The target was phosphoglycerate kinase, possibly a single domain of it: MGLDMYAYATADTFDAEVDFIPKTAAEIAYWRKHPNLHGWMEKLYYAKGGHDIDFNCANVALTVEDLDRLEADIRAKALPFTEGFFFGESDGSEVEGDLAFIVAARAAIVEGKTVFYTAWW

The starting design was a 67-residue minibinder: QKQQIISEITSLLSELEILLKALYAELAEEPAKGNSKAVFEIGQQIFEVKKAYRKLEKILSELEASQ

The two are predicted to dock like this:
């Protein structure tokens, strides 16, 4: 009961940046109840043409350009205010974990992997 | 007949709804941090079932609109 959030890296390749189904993946980050990050990812998902109505168990890939923009928004404290019934609240304590994810994600992309985000509640 | 096909698709949609409820229940039973592989696998299964559901809904809508 509550928003669980995951970032993964996969060696699988896809023709699309949303709604793909990887067969294998390794977890590179986990958050619980960080709704403002989830909201940022949700905007990205639909901007890339995602089809899932509630962005639940659906995947969105993050490119280097996406990571650049995300890092800037994290550092500027500009993640979109987001709320949901089970989402909890982002309180600013997440910044170090958010930035650690950025480092891990960039490293995975240098290794030729696809980084993606998914969440459920 | 079209009516029979519509009835069969409606039944399949109901079965997928039951499957989705079971998969979400299974997902909620896995500790998120301790069961990363299981969470990943169940999550992808949920997305696949949701995708199949959406395709069947589209087919049903087209059949009903063809009258």
């Amino acid at each position: 009961m509550g928003l669980d959030m995951y970032a993964y890296a996969t060696a699988d390749t896809f023709d699309a940046e949303v709604d793909f189904i990887p067969k294998t993946a390794a977890e590179i980050a986990y958050w619980r109840k960080h709704p403002n990050l989830h909201g940022w990812m949700e905007k990205l998902y639909y901007a890339k043409g995602g089809h899932d109505i509630d962005f639940n168990c659906a995947n969105v890939a993050l490119t280097v350009e996406d990571l650049d923009r995300l890092e800037a928004d994290i550092r500027a404290k500009a993640l979109p205010f987001t709320e949901g019934f089970f989402f909890g609240e982002s309180d600013g304590s997440e910044v170090e974990g958010d930035l650690a994810f950025i480092v891990a994600a960039r490293a995975a992309i240098v290794e030729g992997k696809t980084v993606f985000y998914t969440a459920w509640w | 007949q079209k009516q029979q096909i519509i009835s069969e698709i409606t039944s399949l949609l109901s079965e997928l709804e039951i499957l989705l409820k079971a998969l979400y229940a299974e997902l909620a039973e896995e500790p998120a941090k301790g069961n990363s592989k299981a969470v990943f696998e169940i999550g992808q299964q949920i997305f696949e079932v949701k995708k199949a559901y959406r395709k069947l809904e589209k087919i049903l809508s087209e059949l009903e609109a063809s009258q």

The site combined strands and loops. The target's strands presented the aromatic side chains Y6, Y8, Y30, F116 and W120. One loop stretch ran from D19 to A25, and another, from H51 to N59, held the acidic pair D52 and D54 near C57. The binder lay against this surface with two helices, the second making most of the contacts.

All structures and binding effects described here were computed, and none was measured. Each candidate was built from the best design so far, called the reference, and compared with it.

The first candidate carried F40Y, in the binder's second helix, where F40 packed against the target's Y8, P22, K23, T24, A25 and F116. It was inferior by the score. The tyrosine hydrogen-bonded to the backbone of P22 but no longer packed on P22, K23 or T24. Making room for the hydroxyl probably cost more than the new bond returned.

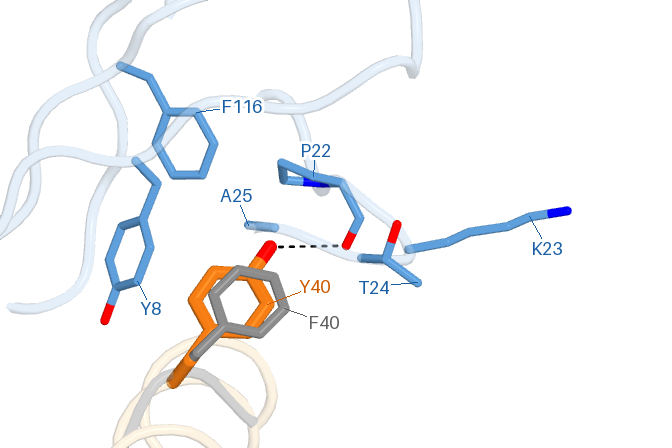
F40Y beside target Y8, P22, K23, T24, A25 and F116, with the old side chain in gray, the new one in orange and target residues in blue. The close-ups each come from a single predicted structure, whose polar contacts are dashed; the discussion ignores those that don't recur across predictions.

One turn along the helix, Q44F replaced a glutamine that hydrogen-bonded to the target's N59. The predicted effect was strongly negative, and the binder could not be placed with confidence. Phenylalanine cannot make that bond, and its ring may have been too bulky for the space.

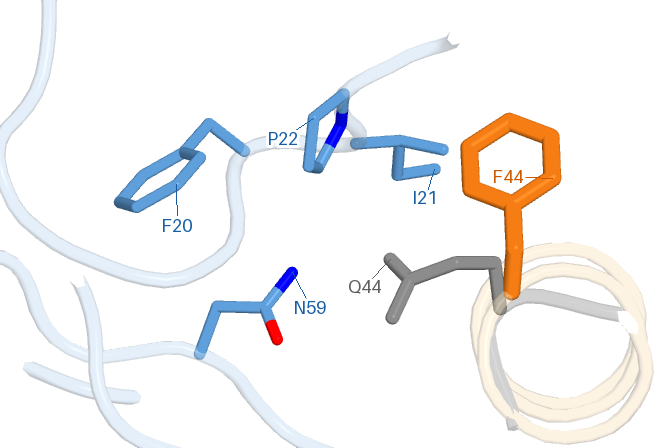
Q44F, laid onto the reference pose, with target F20, I21, P22 and N59.

V39Y enlarged a second-helix valine that rested on the target's Y6. By the score, this candidate was far inferior. No reliable complex emerged, so crowding of the strand surface by the large ring was only a plausible explanation.

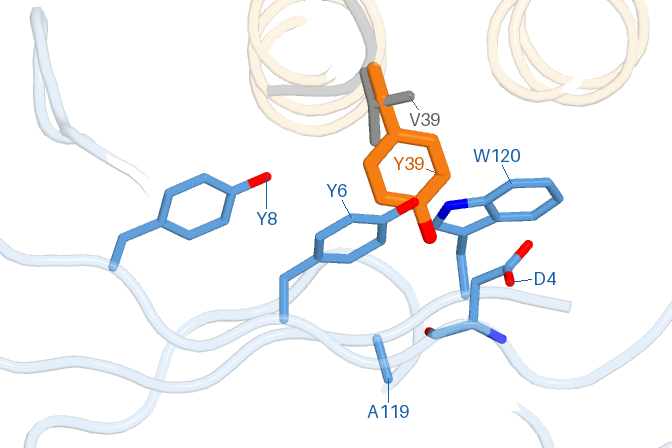
V39Y, laid onto the reference pose, with target D4, Y6, Y8, A119 and W120.

I46L+F47I altered two neighbors in the second helix. I46 touched the target's C57, while F47 spread across D19, I21, C57 and A58. The pair had a large negative predicted effect. L46 still met C57, but I47 did not reach D19, and the binder's K50 lost its salt bridge to the target's D54. That lost charge pair may have mattered, though this candidate could not separate the two replacements.

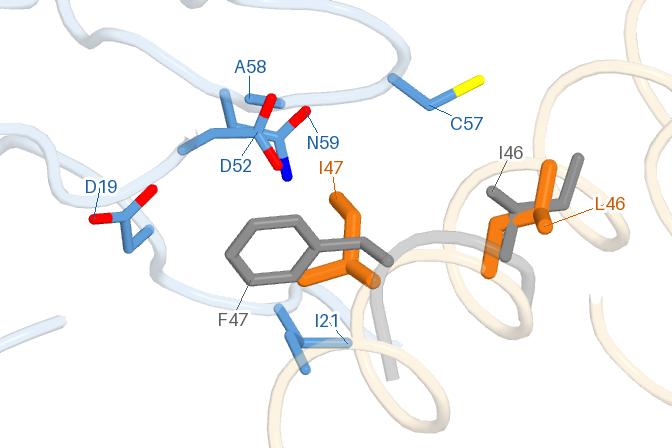
I46L+F47I with target D19, I21, D52, C57, A58 and N59.

K37Q+F47V shrank the same phenylalanine and also replaced a second-helix lysine that had no stable contact with the target. The candidate was superior by the score and became the reference. Q37 only grazed the target's A25, and V47 kept just I21 and C57. However, the binder's K51 now packed on I21 and hydrogen-bonded to the backbone of D19. Valine may have let that loop approach K51, but the isoleucine candidate had shown no such gain, and neither replacement could be credited alone.

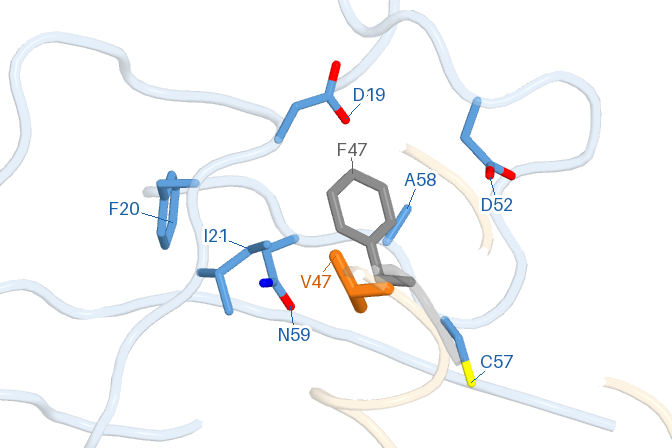
F47V with target D19, F20, I21, D52, C57, A58 and N59.

Next came F40M+K50E. In the reference, F40 lay against the target's Y8 and P22 through A25, while K50 formed salt bridges with D52 and D54 and a hydrogen bond to the backbone of N56. The predicted effect was sharply negative, with no dependable pose. A glutamate facing two aspartates would be repelled, although losing the ring at position 40 could also have contributed.

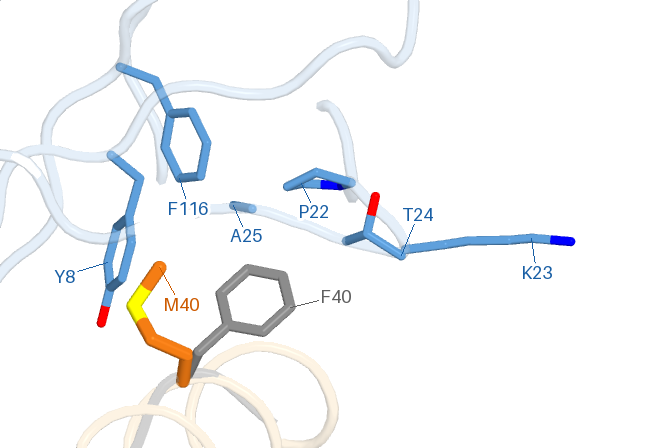
F40M, laid onto the reference pose, with target Y8, P22, K23, T24, A25 and F116.

G43N+V47E introduced two polar side chains into the second helix, where G43 had only brushed the target's C57 and V47 packed on I21 and C57. This candidate proved far inferior by the score, and its placement was uncertain. Burying an amide and a charge against largely nonpolar residues would strip them of water, so either replacement might have been responsible.

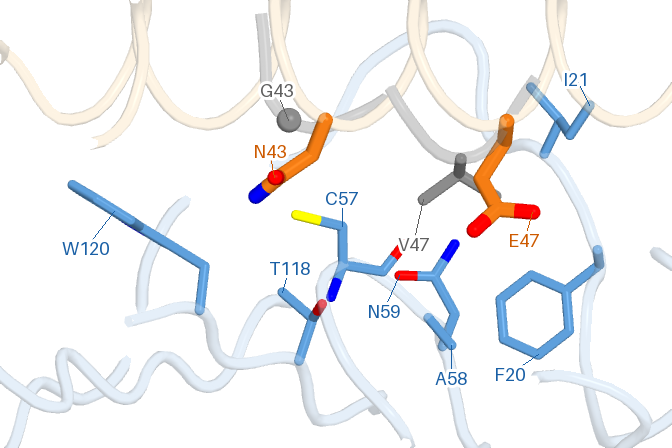
G43N+V47E with target F20, I21, C57, A58, N59, T118 and W120.

K50F changed only the lysine that engaged the target's D52, D54 and N56. Its predicted effect was heavily negative, and no trustworthy pose was found. A phenyl ring offers neither a positive charge nor a hydrogen-bond donor, so the acidic loop was probably left without a suitable partner.

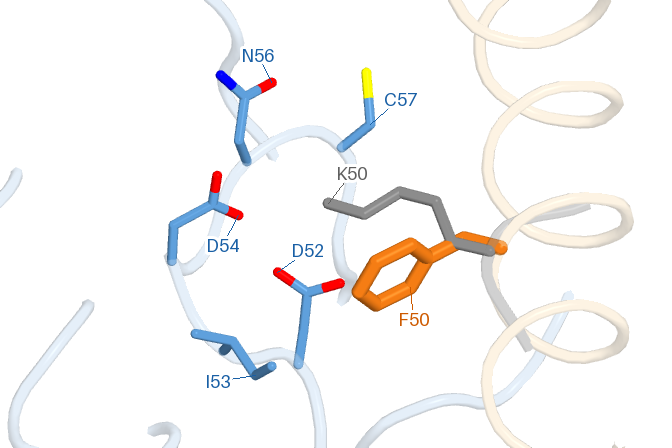
K50F, laid onto the reference pose, with target D52, I53, D54, N56 and C57.

In the binder's first helix, L27F replaced a leucine that leaned on the target's W120. The result was far inferior by the score. F27 kept W120 and even added C57, so the contacts did not explain the decline. A rigid ring may have fitted less comfortably than leucine, despite touching more of the target.

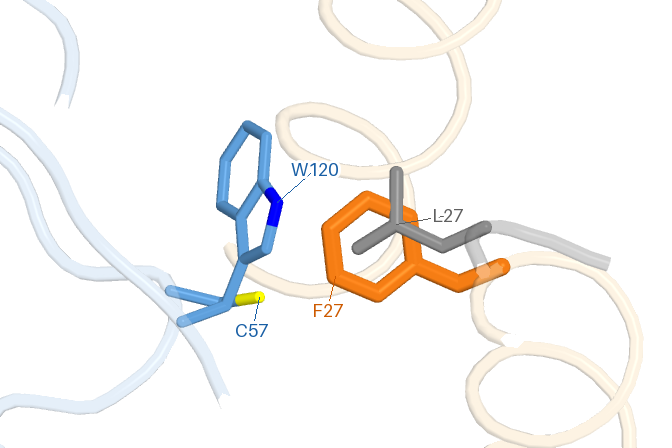
L27F with target C57 and W120.

E48A+K51I made part of the second helix less polar. Both original residues packed on the target's I21, and K51 also bonded to the backbone of D19. The predicted effect was essentially neutral, and the reference stayed. A48 still touched I21, I51 packed on D19 and I21 without the hydrogen bond, and the binder's V47 traded I21 for N59. Nonpolar contact may have offset the lost bond.

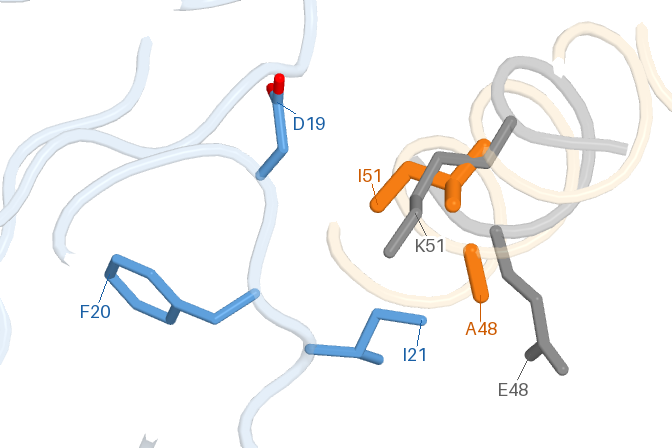
E48A+K51I with target D19, F20 and I21.

L27Y returned to the leucine beside the target's W120. By the score it was much inferior, and the model could not settle on a pose. With both phenylalanine and tyrosine faring badly, ring size or shape was a likelier problem than the hydroxyl alone.

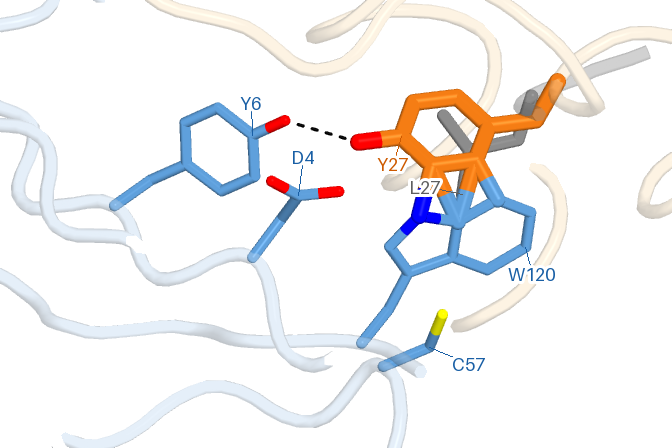
L27Y with target D4, Y6, C57 and W120.

Y24F+K50R made a conservative replacement in each helix. Y24 hydrogen-bonded to the target's N56 and packed on N56 and C57, while K50 held D52, D54 and the N56 backbone. Together they had a strongly negative predicted effect and gave no convincing complex. Phenylalanine lacks the bonding hydroxyl, and arginine carries its charge on a larger, flatter group. Either could have disturbed the bonds around N56.

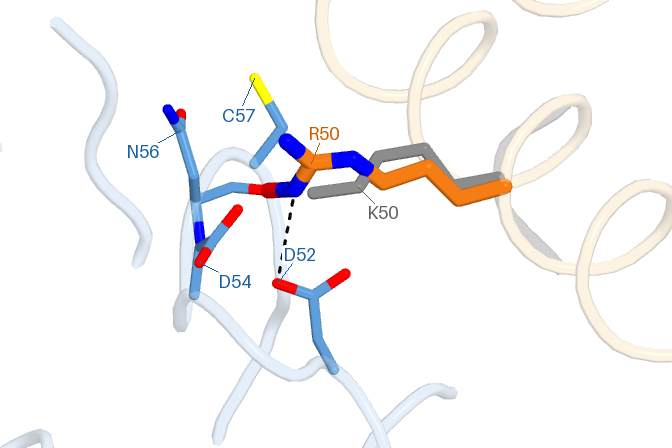
K50R with target D52, D54, N56 and C57.

G43M added a long side chain where the binder's glycine had scarcely reached the target's C57. The predicted effect was positive, and this candidate became the reference. M43 packed on Y6, C57, T118, A119 and W120, and the binder's Y24 also gained contact with W120. The flexible, nonpolar methionine apparently filled a hollow between strands and loop, a role for which the polar asparagine tried earlier was less suited. Methionine also favors a helix more than glycine does.

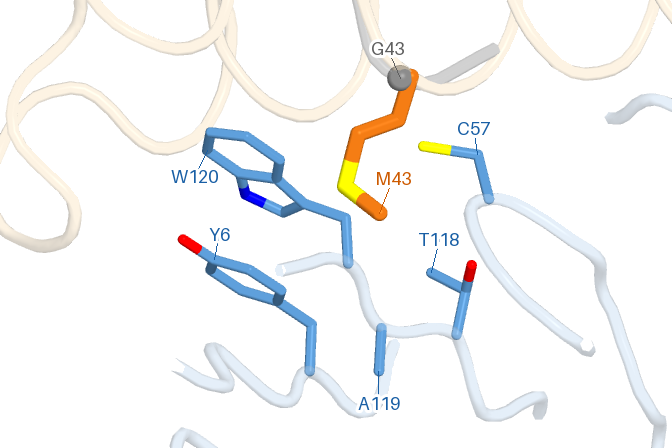
G43M with target Y6, C57, T118, A119 and W120.

F40M+Q44N replaced the ring lying against the target's Y8 and P22 through A25, and shortened the glutamine that touched P22 and bonded to N59. The candidate was inferior by the score. N44 kept those contacts and added packing on I21 and a bond to the P22 backbone, but M40 lost P22 and K23. Elsewhere, the binder's V47 lost C57, and its K50 lost the salt bridge to D54. The helix may have shifted, with gains near position 44 failing to cover the losses.

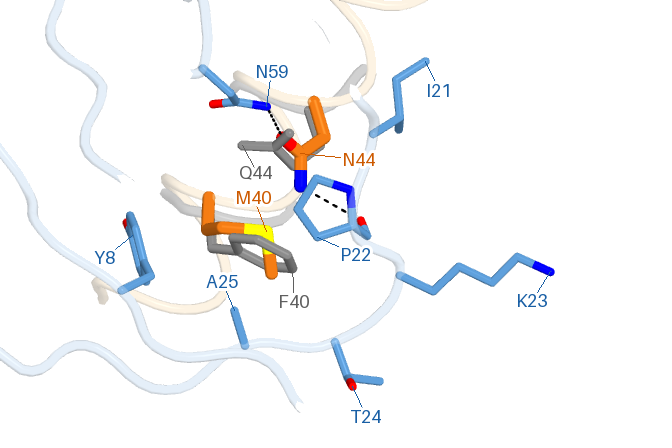
F40M+Q44N with target Y8, I21, P22, K23, T24, A25 and N59.

P31K replaced a first-helix proline that made no lasting contact with the target. Superior by the score, this candidate took over as the reference. K31 formed a salt bridge with the target's D4, hydrogen-bonded to Y30 and packed on W120. The binder's S36 lost its bond to the target's E27, and M43 exchanged A119 for Y8. Lysine probably suited this spot because its hydrocarbon stem could lie on the tryptophan while its charged tip reached polar partners.

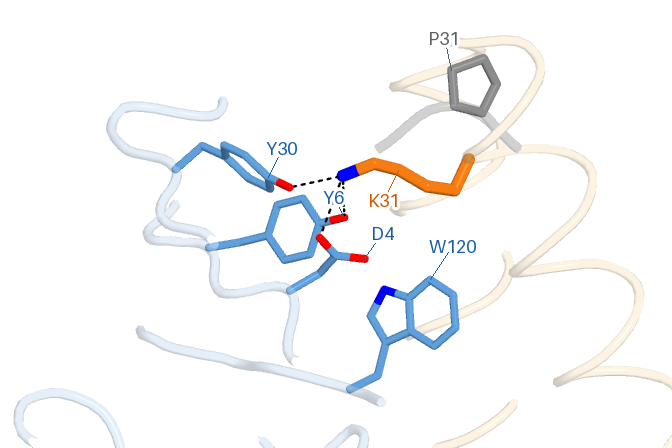
P31K with target D4, Y6, Y30 and W120.

I46L was then tried alone, at the isoleucine touching the target's C57. It was about level by the score, and the reference was kept. Leucine made the same contact, suggesting that either shape would serve. This pointed to F47I, or the combination, as the source of the earlier I46L+F47I decline, although the reference had changed in between.

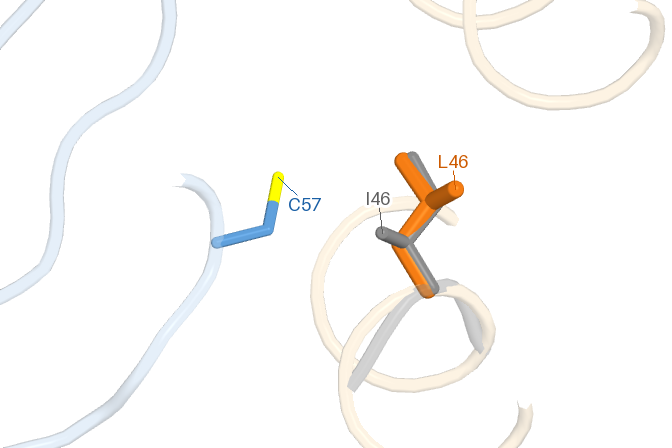
I46L with target C57.

The best design overall carried P31K+K37Q+G43M+F47V. It was far superior to the start by the score, and its interface was predicted with confidence.

Its sequence was: QKQQIISEITSLLSELEILLKALYAELAEEKAKGNSQAVFEIMQQIVEVKKAYRKLEKILSELEASQ

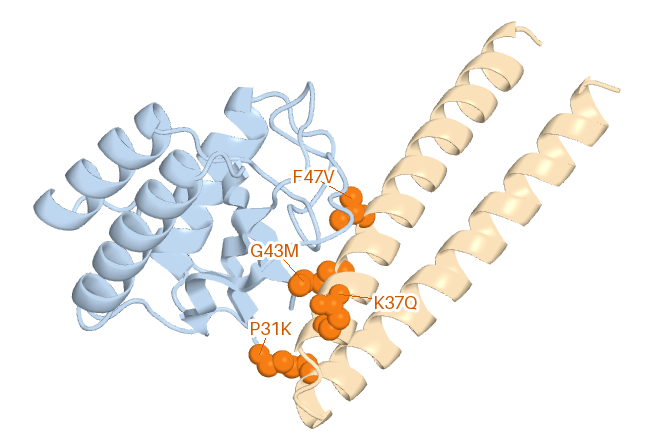
The whole final complex, with the target in pale blue, the binder in pale orange and side chains that differ from the start as orange spheres.

Against this target, the predictions favored a well-fitted nonpolar center with polar anchors around it. At binder position 43, methionine filled the space among the target's Y6, Y8, C57, T118 and W120. Position 40 did best as phenylalanine against Y8 and the P22–A25 loop. Position 46 accepted isoleucine or leucine, and position 47 did best as valine, though that arrived together with Q37.

For the anchors, the predictions favored lysine at binder position 50, facing the target's D52 and D54, and lysine at 31, reaching D4, Y30 and W120. They also supported keeping the binder's Y24 and Q44 as hydrogen-bond partners for the target's N56 and N59. Positions 48 and 51 were more forgiving.

The predictions argued against aromatic rings at binder positions 27, 39, 44 and 50, and against tyrosine at 40. With less certainty, because these came in pairs, they also disfavored polar residues at 43 and 47, isoleucine at 47, and glutamate or arginine at 50. Added bulk paid off in the models where the binder had left space unused, and generally fared poorly where a side chain already met the target.